# Side-chain replacements in an antibody Fv directed at an invasion associated locus B protein

The antibody Fv covered a surface formed by the C-terminal helix of its target and the neighbouring strands and loops. That target was an invasion associated locus B family protein from Rhizobiaceae. All structures and outcomes described here were computed predictions, not measurements.

Target sequence: MPVSRLIIALVALFYNTAPAFSADCVKWKAEVWDVEGGRAMTAHICQPAKGNDREALLYVQCGEPGKLVLNYDDGGRGDPPGGNPEWNGPAVISTGDQSQEETLSYQAMDGILFLPFGSDSAVLAMLKSGSQITVAPKDAAFKTVSFPLSGSTAALSKLIASCARN

Starting design: VH: EVQLVQSGAEVKKPGESLKISCQAFGYEYDNNAIEWIRQMPGQGLEWIGLILTDEDEENYNENFKGQATLSADKSSSTAYLQWSSLKASDTAMYFCARFVDNLAEGTTKMYWGQGTMVTVSS VL: DVVMTQTPLSLPVTPGEPASISCTSGQSVLPSPGFVPLHWYLQKPGQSPKLLIYKTSRRTSGVPDRFSGSGSGTDFTLKISRVEAEDVGVYFCSQSNFTTMTFGQGTKLEIK

Modelled complex:
């Protein structure tokens, strides 16, 4: 898109030009996004829009020192369960035969779920192994989406190197 | 413990080329990024560039584009700096370095090679 | 290209007294969410530089607590509360961003 992929919060996504391509949803990339409060190296992957849903997105950014933040947009409406903008709840994150339950938090600005995690956590290892990763929130307001992991190790390595120096 | 070992000192004439190696030992998983920095005698530090070996991506200081070339051989854990058409003003100590986040402890470390002195004189 | 300017360039200090080094950037050092990528290095005579303080105020492992860093925007400071003989060397600040890194000119700290 000619408009930068800056700030997912702009959500200028699905109404103006239905671009025919989600073809770049094949492989993880790491690139700098403009975000509120600055710029952030972002390791990301998408899934093409299905039916009336928007493109789903999974991305990782630097968090607090020594931490990363996983962000999950299921491509849905982005409404908080029960209208609660401070909602959090369980989700199962899985890849191959590995599975872990995590508590995801709703982020009202972007209508997405997020999870801070340590770089030595099982979540990071799952992002770097296997062929797919699945995020399955238990609340019915959110969809389960699986993302390819092709290129994830290289993208995450670039992100983590950025966290160390920046 | 991570250690970066550089190739030995070199004496060159103007117009010659240079290739310096930086080999990593005892490094952690995912040793992806190598920084190159030089220091002219009695002067400050100049950043030359960064190579991201897993992304096959290089970023250079604009002042050194066209002269400096970064490469890596992952099988030998070795990064290279090449410099074409040396000038006397390229006389400097050349360092490789690497940031490492110790994410279990929430700290950052940086490892430096011992430096490679390059003297360019007629 | 962010220009980093250090003052002073030469800093003679009596042992036991405090020292302060200023680093000024030509542009605001834009924070990534949660930190400011302004770093301090010490190069002792005959050695490679070593990271001393990272992300404005965080000491690397083994750095004594008499060293502290602070600042924001364009103005950053390294302080040594009580200078010791082992603190002799050249101190550099640096700013990094996602594609580049720049250093200040260096401050030579020496015992007078």
């Amino acid at each position: 898109m000619p408009v930068s992929r800056l700030i997912i919060a702009l959500v200028a996504l699905f109404y103006n030009t239905a671009p025919a391509f989600s073809a770049d949803c094949v492989k993880w990339k790491a690139e700098v996004w403009d975000v509120e409060g600055g710029r952030a190296m972002t390791a990301h992957i998408c899934q093409p829009a299905k039916g009336n849903d928007r493109e789903a997105l999974l991305y990782v950014q630097c968090g607090e020192p020594g931490k990363l933040v996983l962000n999950y947009d299921d491509g849905g409406r982005g409404d908080p369960p029960g209208g609660n903008p401070e909602w959090n709840g369980p989700a199962v994150i899985s890849t191959g035969d590995q599975s872990q339950e995590e508590t995801l938090s709703y982020q009202a600005m972007d209508g997405i779920l997020f999870l801070p995690f340590g770089s030595d956590s099982a979540v990071l290892a799952m992002l770097k192994s296997g062929s797919q990763i699945t995020v399955a929130p238990k609340d019915a307001a959110f969809k389960t989406v699986s993302f390819p992991l092709s290129g994830s190790t290289a993208a995450l390595s670039k992100l983590i190197a950025s966290c160390a120096r920046n | 413990e991570v250690q970066l070992v550089q190739s030995g000192a070199e004496v060159k004439k103007p117009g010659e080329s240079l290739k310096i190696s930086c080999q990593a030992f005892g490094y952690e998983y995912d040793n992806n990024a190598i920084e190159w920095i030089r220091q002219m005698p009695g002067q400050g530090l100049e950043w030359i560039g960064l190579i991201l070996t897993d992304e096959d991506e290089e970023n250079y200081n604009e002042n050194f584009k066209g002269q400096a070339t970064l490469s890596a051989d992952k099988s030998s854990s070795t990064a290279y700096l090449q410099w074409s058409s040396l000038k006397a003003s390229d006389t400097a100590m050349y360092f490789c370095a690497r940031f490492v986040d110790n994410l279990a402890e929430g700290t950052t470390k940086m490892y430096w090679g011992q430096g490679t002195m390059v003297t360019v004189s007629s | 290209d962010v220009v980093m300017t250090q003052t002073p360039l030469s800093l003679p200090v009596t042992p036991g007294e405090p020292a302060s080094i200023s680093c000024t950037s030509g542009q605001s050092v834009l924070p990534s969410p949660g930190f400011v990528p302004l770093h301090w290095y010490l190069q002792k005579p005959g050695q490679s530089p070593k990271l001393l303080i990272y992300k404005t105020s965080r000491r690397t492992s083994g750095v004594p607590d008499r060293f502290s860093g602070s600042g924001s925007g364009t103005d950053f400071t390294l302080k040594i509360s009580r200078v010791e003989a082992e603190d002799v060397g050249v101190y550099f600040c640096s700013q990094s961003n996602f594609t580049t890194m720049t250093f200040g000119q260096g401050t030579k700290l020496e015992i007078k």

Residues were numbered sequentially along each chain, not by an antibody convention. Each mutant was made from, and compared with, the best design up to that point, termed the baseline.

## 1. Heavy-chain position 99

With heavy-chain Phe99→Trp installed, the Fv was predicted to be a superior binder. Both rings lay against target Ala164 and Arg165, at the end of the helix. The larger indole in CDR-H3 probably covered the same patch more fully. This mutant became the baseline.

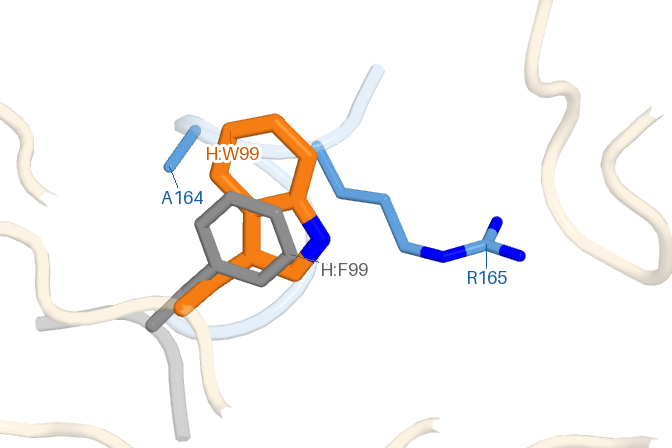
Heavy-chain Phe99→Trp beside target Ala164 and Arg165, with the old side chain gray, the new one orange and the target's residues blue. The close-ups each come from a single predicted structure, whose polar contacts are dashed; the text counts only contacts that most of the models share.

## 2. Light-chain position 32

Under light-chain Ser32→Tyr, predicted binding was impaired. The CDR-L1 serine had only grazed target Arg39, whereas tyrosine rested against Ala40, Met41, Cys62 and Asn166 and hydrogen-bonded to the Met41 backbone. However, heavy-chain Asn32 lost its hydrogen bond to target Ser157, so the local gain may have carried a cost elsewhere. The baseline was retained.

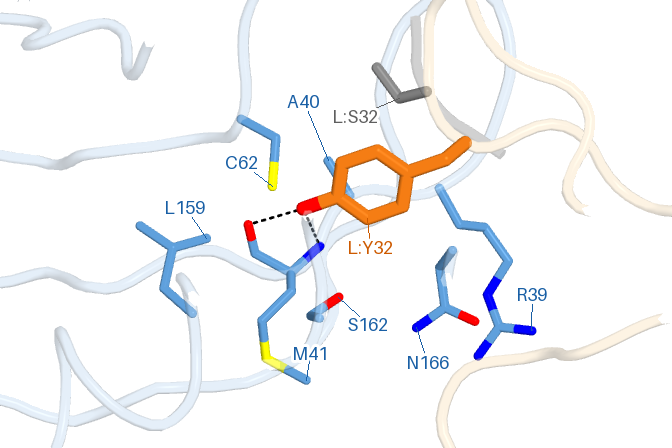
Light-chain Ser32→Tyr near target Arg39, Ala40, Met41, Cys62 and Asn166, with the old binder laid onto the new pose.

## 3. Heavy-chain position 52 and light-chain positions 32 and 98

With heavy-chain Leu52→Glu and light-chain Ser32→Gly and Phe98→Asn, the modelled Fv held the target far less firmly. No reliable binding arrangement emerged. Previously, Leu52 had leaned on target Lys158, Ser32 had made little contact, and Phe98 had spanned target Val32, Arg39, Ala40, Met41, Ser162 and Asn166. Losing that broad aromatic contact was a plausible but unisolated cause. The mutant was discarded.

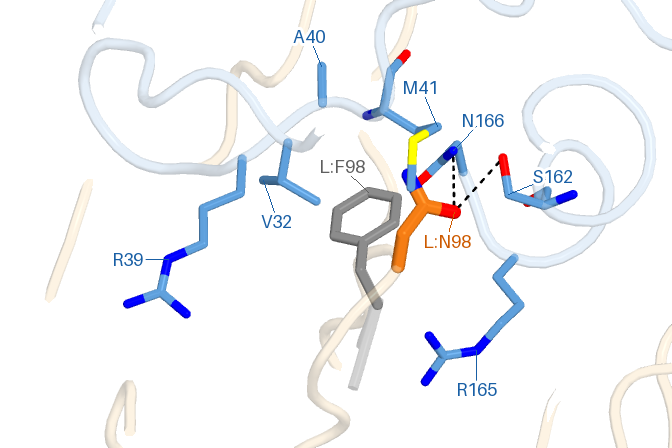
Light-chain Phe98→Asn with target Val32, Arg39, Ala40, Met41, Ser162, Arg165 and Asn166.

## 4. Heavy-chain positions 50 and 103 and light-chain position 101

Together, heavy-chain Leu50→Ser and Leu103→Phe and light-chain Met101→Gln lowered predicted affinity. Phe103 kept the leucine's contacts with target Gly66 and Ser119 and added Lys67, Leu68 and Ile160. Ser50 gave up a marginal contact with target Arg165, which Gln101, like the methionine, only brushed. Heavy-chain Glu55 stopped lying against target Lys158, although Glu57 began to. These contacts did not clearly explain the decline, and the baseline stood.

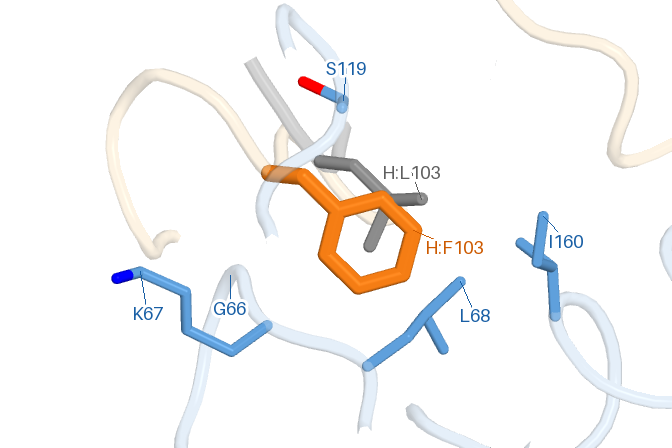
Heavy-chain Leu103→Phe with target Gly66, Lys67, Leu68, Ser119 and Ile160.

## 5. Light-chain position 31

Light-chain Pro31→Gln gave what was predicted to be a roughly equivalent binder. Proline had skimmed target Gly37, Gly38 and Arg39, and glutamine was similarly peripheral to Gly37, Arg39 and Asn166. This CDR-L1 side chain apparently contributed little, and proline was kept.

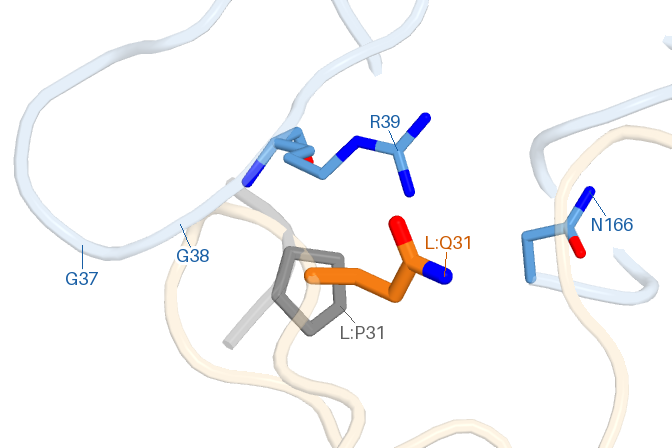
Light-chain Pro31→Gln near target Gly37, Gly38, Arg39 and Asn166.

## 6. Heavy-chain position 57 and light-chain positions 55 and 96

Under heavy-chain Glu57→Val and light-chain Lys55→Gln and Ser96→Thr, predicted binding was severely impaired. The mutant could not be placed on the target with confidence. In the baseline, Glu57 had formed a salt bridge with target Lys158, Lys55 had hydrogen-bonded to the Cys163 backbone, and Ser96 had bonded to the Arg165 backbone and Asn166. Removing the charges or crowding the serine's site could each have contributed. None of the replacements was kept.

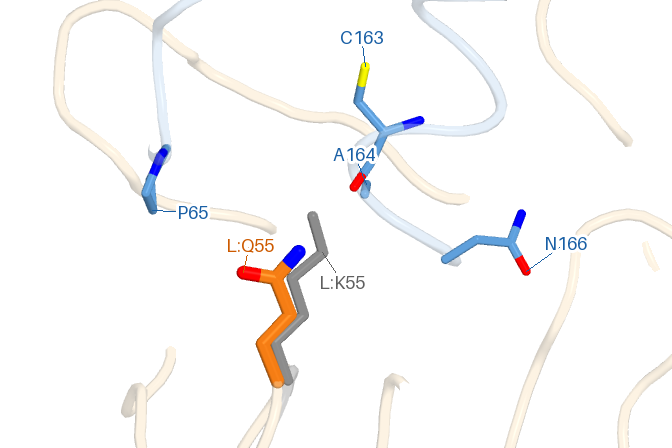
Light-chain Lys55→Gln near target Pro65, Cys163, Ala164 and Asn166, with the mutant laid onto the earlier design's pose.

## 7. Heavy-chain positions 35 and 104

With heavy-chain Glu35→Ala and Ala104→His, the Fv was expected to hold the target much less firmly. Its position was again uncertain. Glu35 had paired with target Arg165 in a salt bridge that alanine could not form, while Ala104 had scarcely reached target Ser119. The missing charge seemed the likelier cause, although histidine's bulk could not be excluded. The baseline was unchanged.

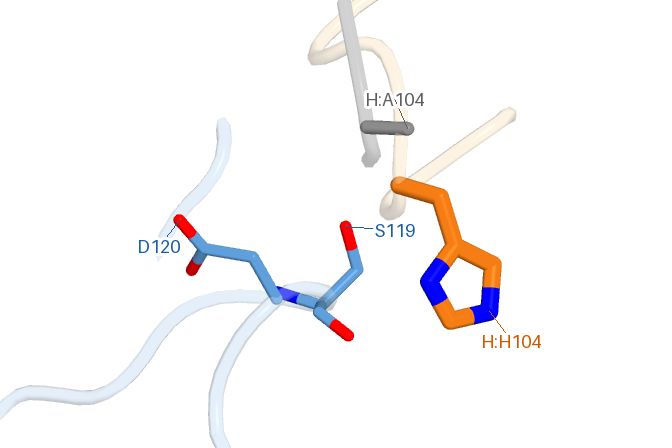
Heavy-chain Ala104→His near target Ser119 and Asp120, with the mutant laid onto the earlier design's pose.

## 8. Heavy-chain positions 52 and 101

Heavy-chain Leu52→Tyr and Asp101→Tyr together raised predicted affinity greatly. Tyr52, like leucine, lay against target Lys158. Asp101 had contacted only target Ala164, whereas Tyr101 reached Ile160, Cys163 and Ala164 and hydrogen-bonded to the Gly66 backbone. An aromatic ring with a polar tip plausibly suited this largely nonpolar site better than a carboxylate, although neither replacement was tested alone.

Heavy-chain Thr108 also gained a hydrogen bond to the target's Ala164 backbone, heavy-chain Leu103 met Lys67, and light-chain Met101 settled against Arg165. This mutant became the baseline.

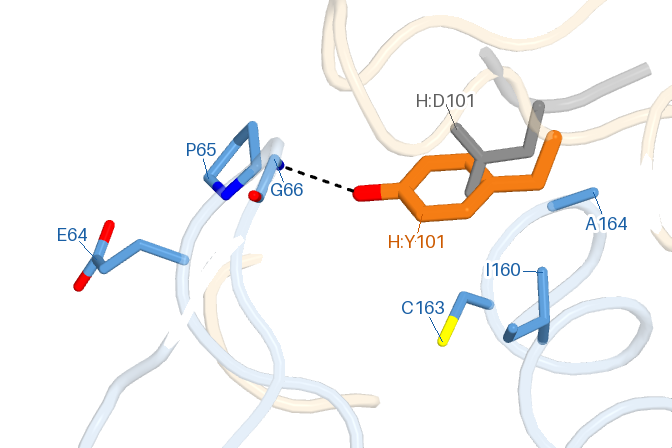
Heavy-chain Asp101→Tyr with target Glu64, Pro65, Gly66, Ile160, Cys163 and Ala164.

## 9. Light-chain positions 31 and 99

With light-chain Pro31→Ser and Thr99→Trp installed, the Fv was predicted to be a comparable binder. Both original residues had been marginal to the interface. Ser31 formed a backbone-to-backbone hydrogen bond with target Arg39, and Trp99 covered Val32 and Arg39. These gains may have been offset by losing the bond from heavy-chain Thr108 to target Ala164 and the contact of light-chain Met101 with Arg165. The baseline was retained.

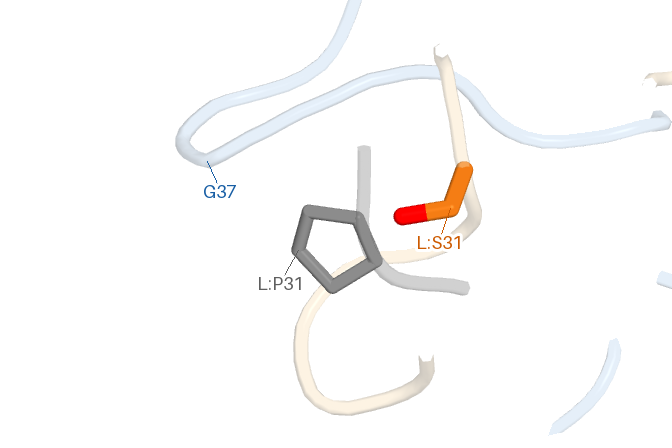
Light-chain Pro31→Ser near target Gly37.

## 10. Heavy-chain position 106 and light-chain position 55

Under heavy-chain Gly106→Leu and light-chain Lys55→Val, modelled binding was greatly impaired. Leu106 pressed against target Gly66, which glycine had only skirted. Val55 lost the lysine's hydrogen bond to the target's Cys163 backbone and hardly reached Asn166. Despite some new contacts elsewhere, heavy-chain Leu103 lost target Lys67 and Ser119, and Thr108 lost its bond to Ala164. Both the missing amine and a disturbed CDR-H3 were possible causes. The mutant was discarded.

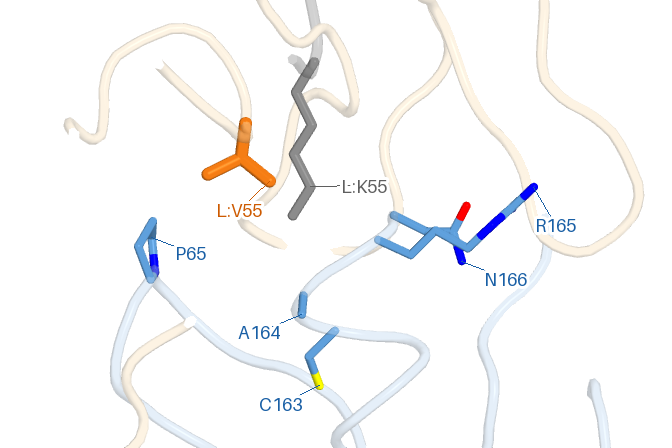
Light-chain Lys55→Val with target Pro65, Cys163, Ala164, Arg165 and Asn166.

## 11. Heavy-chain position 57 and light-chain position 97

With heavy-chain Glu57→Asp and light-chain Asn97→Val, the modelled Fv held the target about as firmly. The shorter acid kept the salt bridge to target Lys158, suggesting that charge mattered more than length. Val97 lost the backbone hydrogen bond that Asn97 had made to target Arg165, but neighbouring light-chain Phe98 gained one, perhaps compensating. Neither replacement was carried forward.

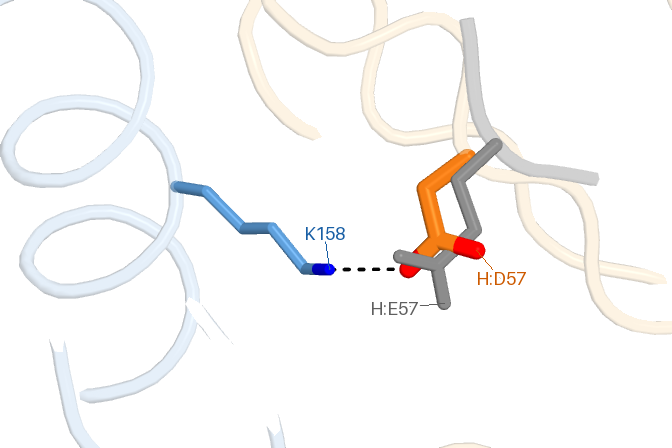
Heavy-chain Glu57→Asp beside target Lys158.

## 12. Heavy-chain positions 50 and 106

Heavy-chain Leu50→Lys and Gly106→Phe together lowered predicted affinity sharply. No dependable model of the complex was obtained. Leu50 had sat at the edge of target Arg165, where lysine might be repelled, and Gly106 had bordered target Pro65 and Gly66, where a ring might not fit. Either could have been responsible, and the baseline stood.

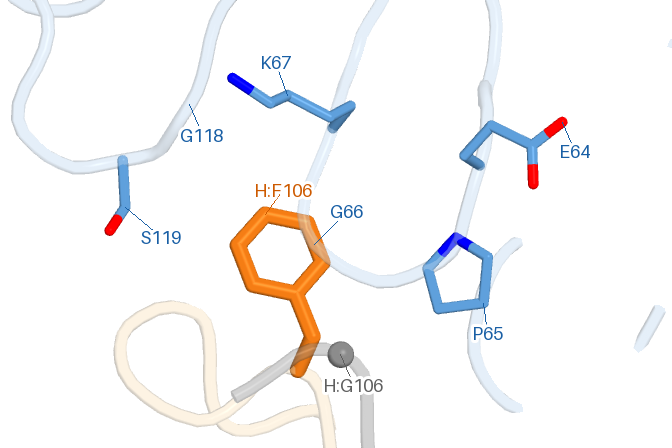
Heavy-chain Gly106→Phe near target Glu64, Pro65, Gly66, Lys67 and Ser119, with the mutant laid onto the earlier design's pose.

## 13. Heavy-chain position 33 and light-chain positions 33 and 35

With heavy-chain Ala33→Phe and light-chain Pro33→Asn and Phe35→Gln installed, the Fv was predicted to be a superior binder. Phe33 lay against target Ala161 and Arg165, where alanine had only grazed Ala161. Asn33 reached target Cys62, whereas proline had lacked a consistent partner in the baseline. Gln35 loosened the phenylalanine's contact with target Pro65. Fuller coverage of the helix may have helped, but the individual contributions were unresolved. All three replacements entered the baseline.

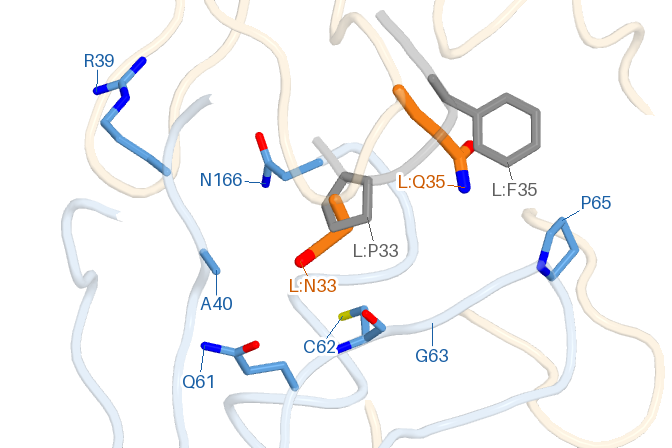
Light-chain Pro33→Asn and Phe35→Gln near target Arg39, Ala40, Cys62, Gly63, Pro65 and Asn166.

## 14. Heavy-chain positions 100 and 108 and light-chain position 32

Under heavy-chain Val100→Glu and Thr108→Ser and light-chain Ser32→Tyr, predicted binding was essentially preserved. Position 100 remained marginal to target Ala164, and Ser108 kept the threonine's hydrogen bond to that residue's backbone. Tyr32 exchanged the serine's contact with target Asn166 for Ala40 and Cys62, bonding to the latter's backbone. Meanwhile, heavy-chain Asp54 lost its hydrogen bond to target Ser157. As in mutant 2, a design carrying this tyrosine gained local contacts without a net benefit. The baseline was retained.

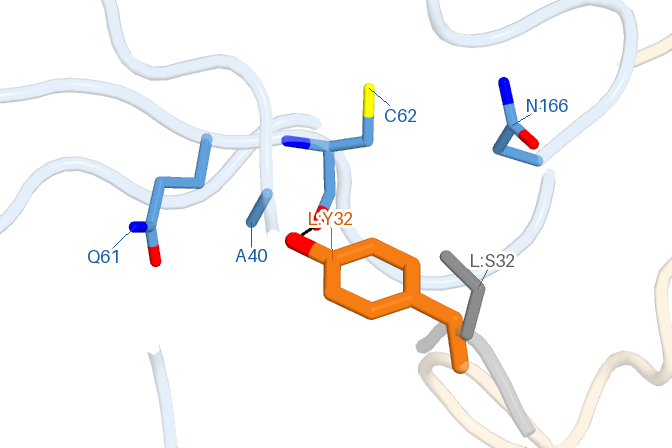
Light-chain Ser32→Tyr near target Ala40, Gln61, Cys62 and Asn166, with the old binder laid onto the new pose.

## The final design and the target's preferences

Mutant 13 was the best design overall, with a confidently modelled interface and far better predicted binding than the starting Fv. It carried heavy-chain Ala33→Phe, Leu52→Tyr, Phe99→Trp and Asp101→Tyr, and light-chain Pro33→Asn and Phe35→Gln.

Final design: VH: EVQLVQSGAEVKKPGESLKISCQAFGYEYDNNFIEWIRQMPGQGLEWIGLIYTDEDEENYNENFKGQATLSADKSSSTAYLQWSSLKASDTAMYFCARWVYNLAEGTTKMYWGQGTMVTVSS VL: DVVMTQTPLSLPVTPGEPASISCTSGQSVLPSNGQVPLHWYLQKPGQSPKLLIYKTSRRTSGVPDRFSGSGSGTDFTLKISRVEAEDVGVYFCSQSNFTTMTFGQGTKLEIK

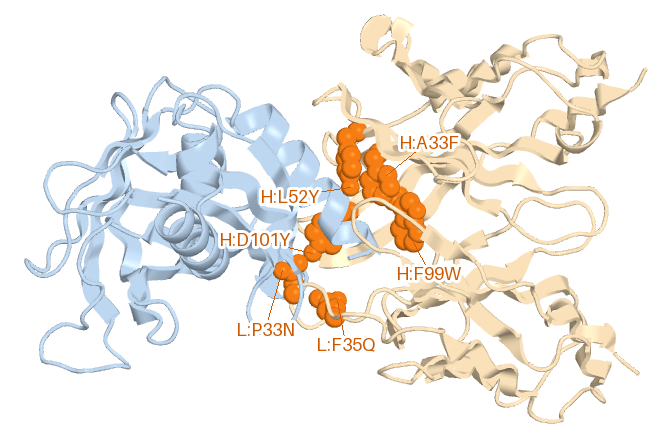
The whole final complex, with the target pale blue, the binder pale orange and the side chains that differ from the start shown as orange spheres.

The predictions favored aromatic side chains along the target's C-terminal helix: heavy-chain Trp99 and Phe33 at Arg165, Tyr52 at Lys158, and Tyr101 between Ile160 and the Gly66 loop. Of these, only Trp99 was assessed alone. Light-chain Phe98 supplied a further ring across the target's strands.

They also favored keeping the polar anchors: acids at heavy-chain positions 35 and 57 for target Arg165 and Lys158, light-chain Lys55 for the Cys163 backbone, and a small hydroxyl side chain at light-chain position 96 for the chain terminus. Light-chain position 31 tolerated variation.

Subject to the caveat that these changes were made in combination, the predictions argued against removing those anchors or light-chain Phe98, enlarging heavy-chain Gly106, or making heavy-chain position 50 polar or positive. Added bulk at light-chain position 32 brought no predicted advantage, so new contacts appeared worthwhile mainly when the existing hold on the helix was preserved.